# Side-chain recognition between a minibinder and a polyketide cyclase

The target was a polyketide cyclase from Actinomycetota.

Target sequence: MARYATTVRSERPAPVAFAFVADLSNLPQWDPGVQKVSQIRGDGPGAEAAYEVVLSSAGNTRLVYEMTEFDHEALTATLVATHSWFRSIDTISATGDDDGSDLTYDATLELRGPLALLDPLLGLVFNRIGDKAAAGLIRVLDGAAVA

Starting minibinder sequence: MSLSRRELRRRRAEGLRAWRKFTPADRAEILELIARDARAFDSSMFPGMFQTSLVIKLARVFKRLIKKHQ

Folding the sequences together gives this model.
């Protein structure tokens, strides 16, 4: 399984940081590979919410993410997308203190079919990319775009 | 719910059988796509769905190459 997990530090209170990242409608603001997101079930984040994500970096492929868990008191959410060749499981959580919050993003790509051969290589590549990626999210989260 | 270890081994074995049929040029195409995307990542960007997009592109290449060698 190819997995990326990181914890980043934000100046924002934990509920604010969590709400921004858990709402996938915000994804185009901080992910340049995403053309657009349409919420197709629910109104904002919540259990049973569903989002259609259009990936410009993958030739405008459409992928549906379903929120299978959402707990606004615990500040945790889980999103699942299923594709014929992989399943993505993304968990988002936040914890706060006096000076801001720690936001954890944990993404697992379960490769299906013959593509699973590449699991170990992709795991190494994704960990390197993920270490760089956290900085970009924090810049957007702590900037004016969150307001 | 994640895949079992048995299922992961089965899928990896399926992948290896396909890989063995690929020409050196086919294998190079797969590895270069991974390397190209890894090099193209700019530290000023957040990849977000970048990893998912790479996997989608790899799936398309694998599907085409498997069909080529049927």
């Amino acid at each position: 399984m190819a997995r990326y997990a990181t914890t980043v530090r934000s100046e924002r209170p934990a509920p604010v940081a969590f709400a921004f990242v858990a709402d996938l409608s915000n994804l185009p603001q901080w992910d340049p590979g995403v053309q657009k997101v349409s919420q197709i079930r629910g109104d904002g984040p919540g259990a049973e919410a569903a989002y259609e994500v259009v990936l410009s970096s993958a030739g405008n492929t459409r992928l549906v993410y379903e929120m299978t868990e959402f707990d606004h008191e615990a500040l945790t959410a889980t999103l699942v997308a299923t594709h014929s060749w992989f399943r993505s499981i993304d968990t988002i959580s936040a914890t706060g203190d006096d000076d801001g919050s720690d936001l954890t993003y944990d993404a697992t790509l379960e490769l299906r079919g013959p593509l699973a051969l590449l699991d170990p290589l992709l795991g190494l590549v994704f960990n390197r990319i993920g270490d760089k990626a956290a900085a970009g999210l924090i810049r957007v989260l702590d900037g004016a775009a969150v307001a | 719910m994640s895949l079992s270890r048995r299922e992961l081994r089965r899928r990896r074995a399926e992948g290896l059988r396909a890989w063995r049929k690929f020409t050196p040029a086919d294998r190079a195409e797969i590895l270069e796509l991974i390397a190209r995307d890894a090099r193209a990542f700019d530290s000023s960007m957040f990849p977000g769905m970048f990893q998912t997009s790479l996997v989608i592109k790899l799936a398309r290449v694998f599907k085409r190459l498997i069909k080529k060698h049927q």

All structures were predicted, and each effect on binding was computed from those models rather than measured.

## The edges of the interface and its central helix

The first variant, Leu16Glu/Ile66Gly, altered binder residues that had rested against target Leu117 and Pro114, respectively. It was a poorer predicted binder, and the starting sequence remained the working design. Glu16 only grazed Leu117, and Gly66 made no lasting contact. Lost nonpolar contact was a likely cause, perhaps compounded by glycine loosening the third helix, though neither mutation was tested alone.

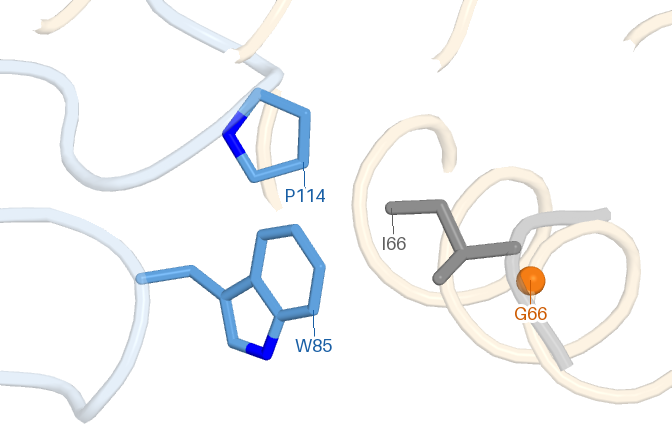
Ile66Gly near target Trp85 and Pro114, with the old side chain in gray, the new in orange and target residues in blue. Each close-up shows one of several predicted models, with close polar atoms joined by dashes; the text counts only contacts that most of the models share.

Gly15Leu/Phe46Tyr changed a first-helix glycine that skimmed target Pro114 and Leu117, and a loop phenylalanine that lay against target Trp30. Predicted binding was far weaker, and both mutations were dropped. The binder could not be placed reliably, so no contacts were available to show which addition of bulk was responsible.

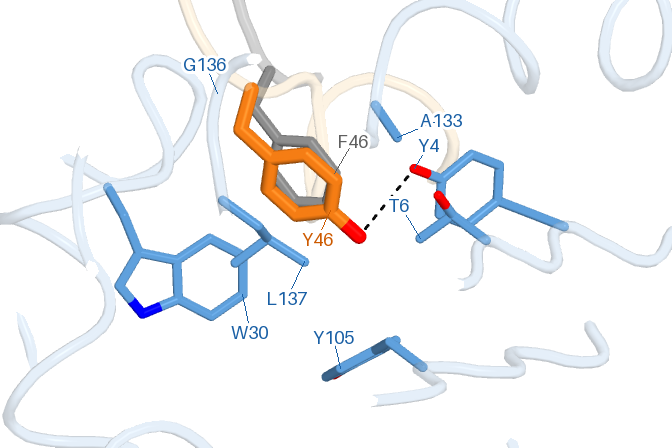
Phe46Tyr among target Tyr4, Trp30, Tyr105 and Leu137.

In the binder's third helix, Gln51Ile replaced a residue touching target Tyr4 and Phe126. Computed binding stayed about level, and glutamine was retained. Isoleucine kept both partners and added target Leu109 and Ile129, but binder Ile34 and Val55 lost contact with target Leu122 and Phe126, respectively. The gains and losses may have cancelled.

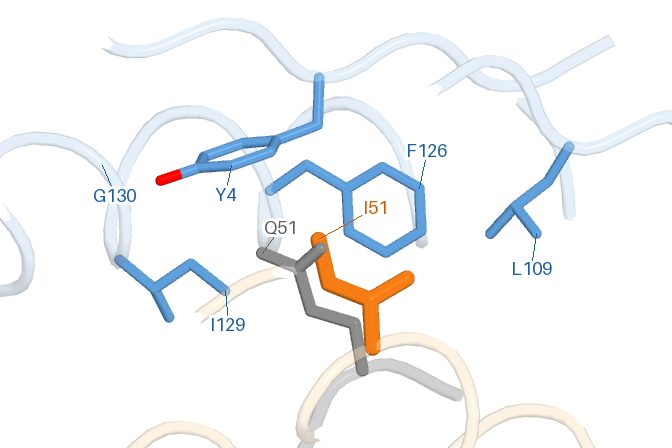
Gln51Ile beside target Tyr4, Leu109, Phe126 and Ile129.

Met1Glu/Ile34Gln altered the binder's first residue, which brushed target Arg87, Ile89 and Glu110, and a second-helix residue seated on target Leu122. The pair was predicted to impair binding severely and was set aside. No dependable model of the complex emerged. A polar amide at position 34 would plausibly suit the target's leucine-rich surface poorly, although Glu1 could also have contributed.

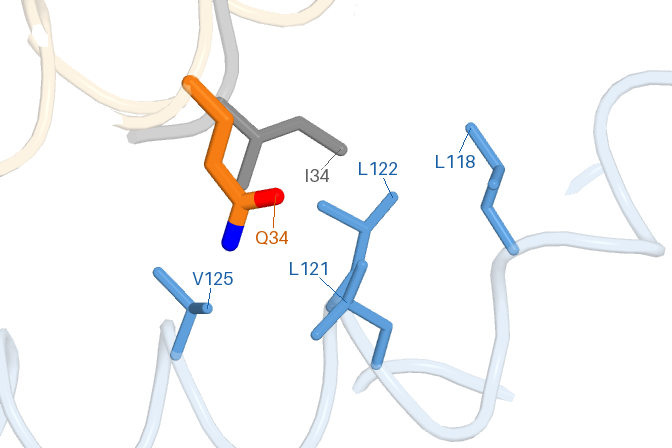
Ile34Gln, with the variant overlaid on the earlier design's pose, near target Leu118, Leu121, Leu122 and Val125.

## The charged face of the first helix

Arg12Leu removed a binder arginine that leaned on target Ala116 and formed a salt bridge with target Asp119. Predicted binding was essentially unchanged, and Arg12 stayed. Leucine made only glancing contact with target Ala116 and Leu117. The salt bridge was apparently dispensable, as ion pairs exposed to water often are, though a new hydrogen bond from binder Ser53 to the backbone of target Ser57 may have compensated.

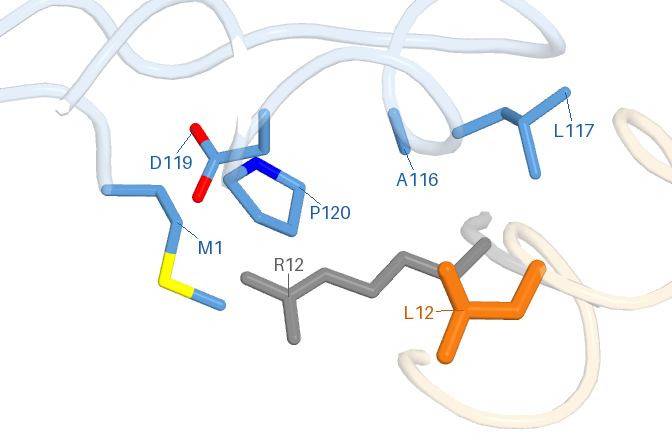
Arg12Leu near target Ala116, Leu117 and Asp119.

Next came Arg11Asp/Glu14Asp. Binder Arg11 had lain against the similarly charged target Arg112, and binder Glu14 against target Pro114. Computed binding went up sharply, and this variant became the working design. Asp11 touched target Gly113 and hydrogen-bonded to its backbone, while Asp14 had no persistent partner. Relief of the repulsion between the arginines was the likeliest explanation, although the position 11 mutation was never made alone.

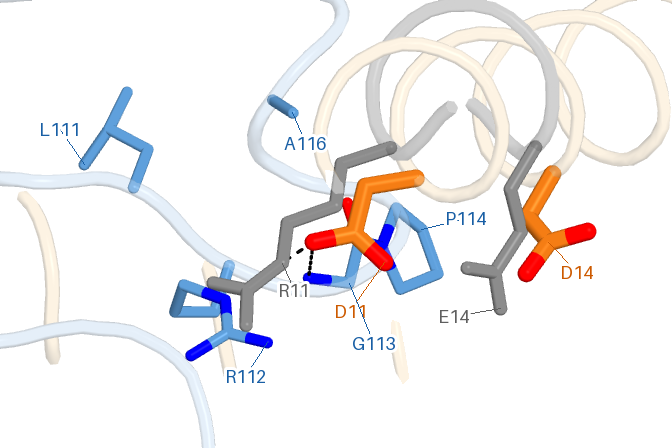
Arg11Asp/Glu14Asp alongside target Arg112, Gly113 and Pro114.

## The second and third helices

Gln51Met revisited the binder glutamine, which now met target Tyr4, Leu109 and Phe126. The variant was about as good a predicted binder as the working design and was not adopted. Methionine kept Phe126 but traded the other partners for target Leu122 and Val125. As with isoleucine, a more hydrophobic side chain here seemed to offer no net advantage.

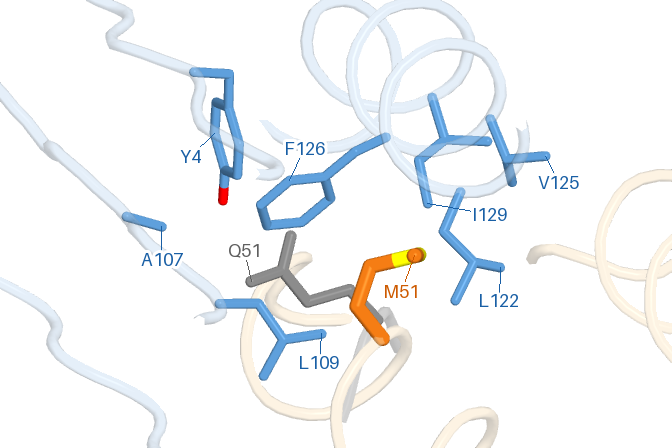
Gln51Met among target Tyr4, Leu109, Leu122, Val125 and Phe126.

Ile34Gln/Arg60Ala replaced the binder isoleucine on target Leu122 and an arginine that hydrogen-bonded to target Thr61 and the backbone of target Ala58. It was predicted to diminish binding greatly and was discarded. The binder's placement was too uncertain for contacts to be read. Both variants containing Gln34 had now fared badly, which cast suspicion on that residue, but losing the arginine's hydrogen bonds may also have mattered.

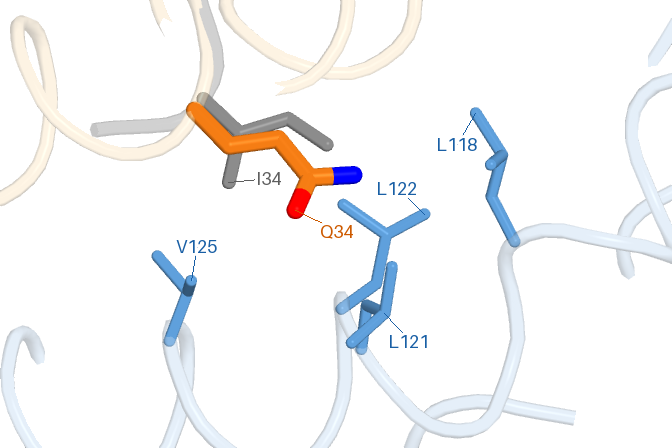
Ile34Gln facing target Leu118, Leu121, Leu122 and Val125.

Val55Phe enlarged a third-helix residue nestled against target Phe86, Leu111 and Phe126. Computed binding went down, so valine remained. The ring kept those neighbors and also reached target Leu109 and Leu122, while binder Phe46 lost touch with target Asp31. Wider contact need not mean a better fit, and the ring may have crowded a site where the helix needed to sit close.

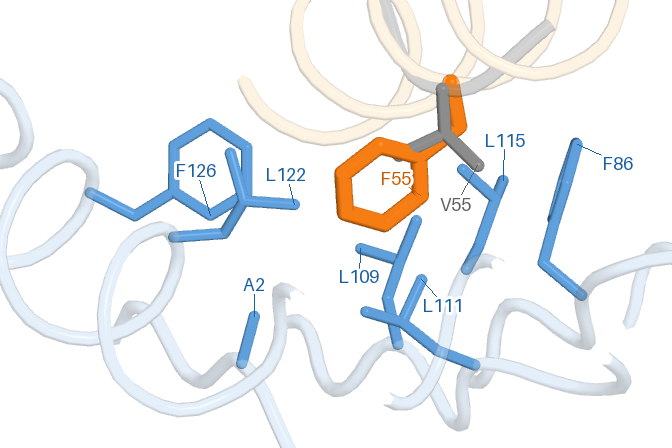
Val55Phe amid target Phe86, Leu109, Leu111, Leu122 and Phe126.

## The loop before the third helix

Met45Leu/Phe46Met changed adjacent residues in the binder's loop. Met45 had touched target Pro32, and Phe46 had met target Trp30, Asp31, Tyr105 and Leu137. Predicted binding hardly moved, and neither mutation was kept. Leu45 took up contact with Trp30, while Met46 lay against target Thr6. The aromatic ring thus appeared replaceable, at least with leucine next door.

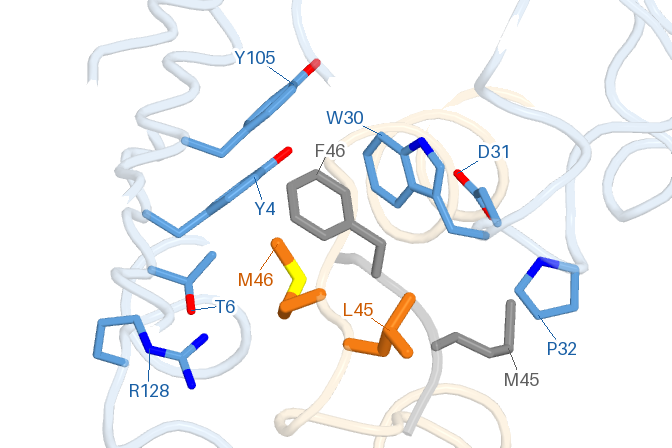
Met45Leu/Phe46Met near target Thr6, Trp30, Asp31, Pro32 and Tyr105.

Phe46Asn exchanged that same ring, with its contacts around target Trp30 and Tyr105, for a small amide. The mutation was predicted to improve binding and entered the working design. Asn46 touched target Leu27, Trp30 and Asp31, hydrogen-bonded to Tyr105, and used its backbone to bond to Asp31. Nearby, the backbones of binder Phe41 and Ser43 gained hydrogen bonds to target Lys132 and Arg139, respectively. A compact polar residue probably satisfied the tyrosine hydroxyl while letting the whole loop settle more favorably.

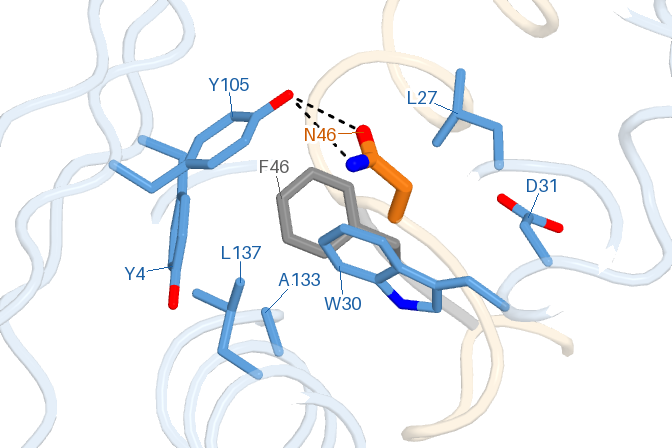
Phe46Asn with target Leu27, Trp30, Asp31 and Tyr105.

Phe41Ala/Leu54Arg shortened the loop residue covering target Ile129, Lys132 and Ala133, and put a charge where leucine had lightly met target Leu122 and Phe126. The result was a much poorer predicted binder, which was not carried forward. Ala41 held only Ile129, binder Ser43 lost its hydrogen bond to target Arg139, and Arg54 lay against Phe126. Either the loss of a loop anchor or a charge on a nonpolar surface could have accounted for the decline.

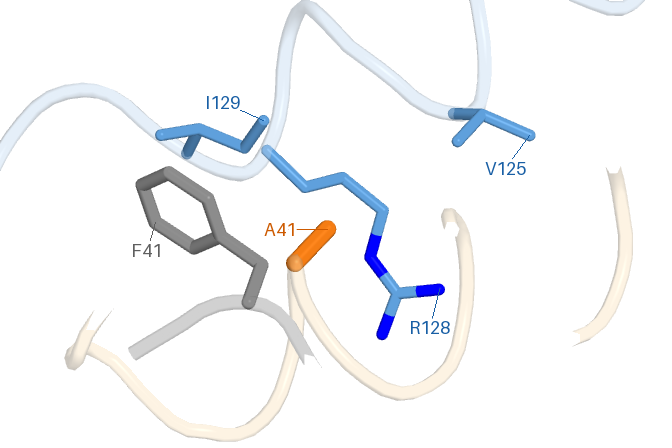
Phe41Ala near target Val125, Arg128 and Ile129, with the old binder superimposed on the new pose.

## Along the third helix and its neighbors

Asp14Glu/Val55Ala restored the binder's original glutamate where aspartate had lacked a stable contact, and trimmed the valine now touching target Phe86 and Leu109. Predicted binding was stronger, and both mutations joined the working design. Glu14 reached target Gly113 and Pro114, binder Asp11 gained a salt bridge with target Arg112, and Ala55 kept both of valine's partners. The longer acid may have steadied the first helix, or alanine may have eased the seating of the third; their shares could not be separated.

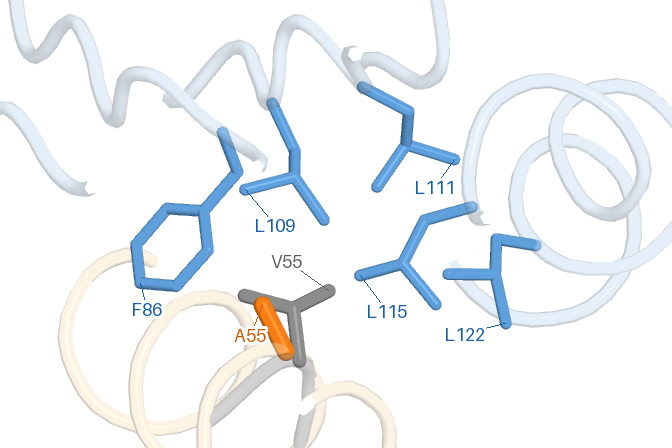
Val55Ala opposite target Phe86, Leu109 and Leu111.

In Ser43Gly/Pro47Phe, the outgoing serine had touched target Ala135 and bonded through its backbone to target Arg139. The proline, at the start of the third helix, had met target Tyr4, Tyr105 and Ala133. Computed binding was much the same, and the working design stood. Phe47 spread to target Ala107, Phe126, Ile129 and Gly130 but left Tyr105, while Gly43 made only faint contacts and lacked the hydrogen bond. A looser loop may have offset the added packing.

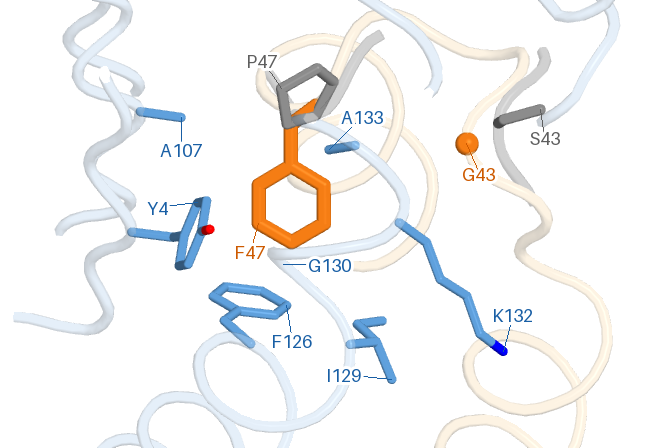
Ser43Gly/Pro47Phe near target Tyr4, Phe126, Ile129, Lys132 and Ala133.

Leu58Phe/Ala59Leu enlarged a binder leucine resting on target Leu118 and Leu122, and an alanine just within reach of target His83, Trp85 and Leu115. Computed binding fell steeply, and the pair was rejected. Phe58 added Leu115, and Leu59 pressed against target His83, Trp85 and Phe86. However, binder Ile30 and Ile34 lost Leu118 and Leu122, respectively, suggesting that bulk on the third helix had displaced the second.

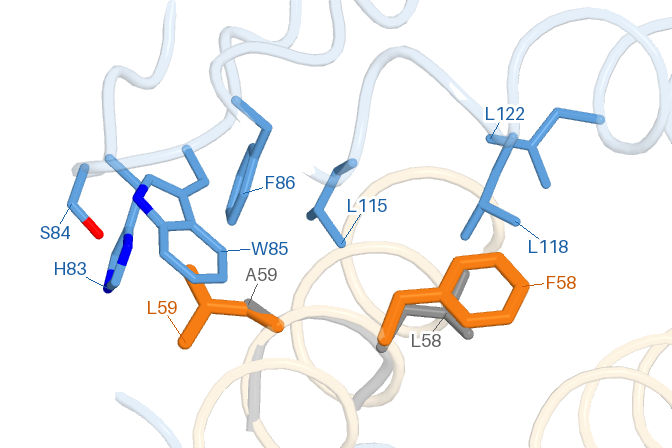
Leu58Phe/Ala59Leu among target His83, Trp85, Phe86, Leu115, Leu118 and Leu122.

Ala55Trp/Ala59Thr replaced the binder alanine facing target Phe86 and Leu109, along with the one grazing target His83, Trp85 and Leu115. It was predicted to impair binding greatly and was not retained. Trp55 extended to target Leu111, Leu122 and Phe126, and Thr59 met Trp85, but the binder shifted as a whole, and its Ile30, Ile34 and Phe41 each lost some contact. Crowding again seemed likely, consistent with Val55Phe, though threonine's part was unresolved.

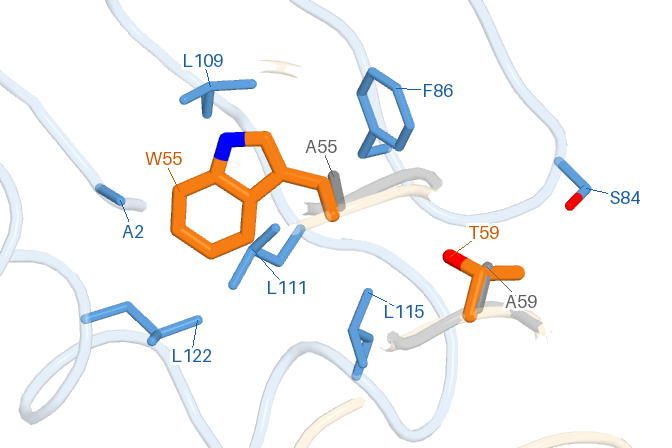
Ala55Trp/Ala59Thr near target Phe86, Leu109, Leu111, Leu115 and Leu122.

## The interface as a whole

The best design overall carried Arg11Asp/Phe46Asn/Val55Ala, with position 14 back at glutamate. It was a far better predicted binder than the start, and its interface was modelled with confidence.

Final sequence: MSLSRRELRRDRAEGLRAWRKFTPADRAEILELIARDARAFDSSMNPGMFQTSLAIKLARVFKRLIKKHQ

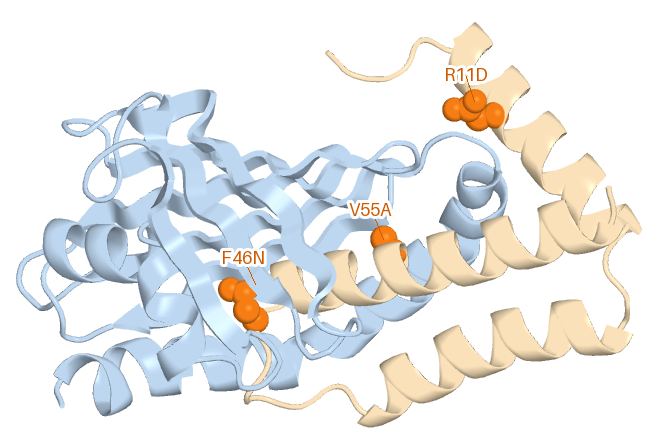
The final complex, with the target in pale blue, the binder in pale orange and the side chains that differ from the start as orange spheres.

The predictions favored a broad nonpolar interface carried by the binder's third helix. Its Met49, Phe50, Ile56, Leu58 and Phe62 covered target residues including Tyr65, Trp85, Phe86, Leu118 and Phe126, while its Thr52, Ser53 and Arg60 supplied hydrogen bonds. Most of these were never varied, so their roles were inferred from contacts. Hydrophobic Ile34 and Phe41 also appeared worth preserving in the binder, on the evidence of paired mutations.

Around that core, the models favored an acid at binder position 11 beside target Arg112, a small hydrogen-bonding amide at 46 beside target Tyr105, and small side chains at 55 and 59. Extra hydrophobic surface at binder positions 47 and 51 brought no clear predicted gain, and the salt bridge from position 12 seemed optional. The predictions argued against bulk at binder position 55 and, less directly, against a positive charge at 11 or 54, a polar residue at 34, a truncated side chain at 41, and enlargement of 58 and 59.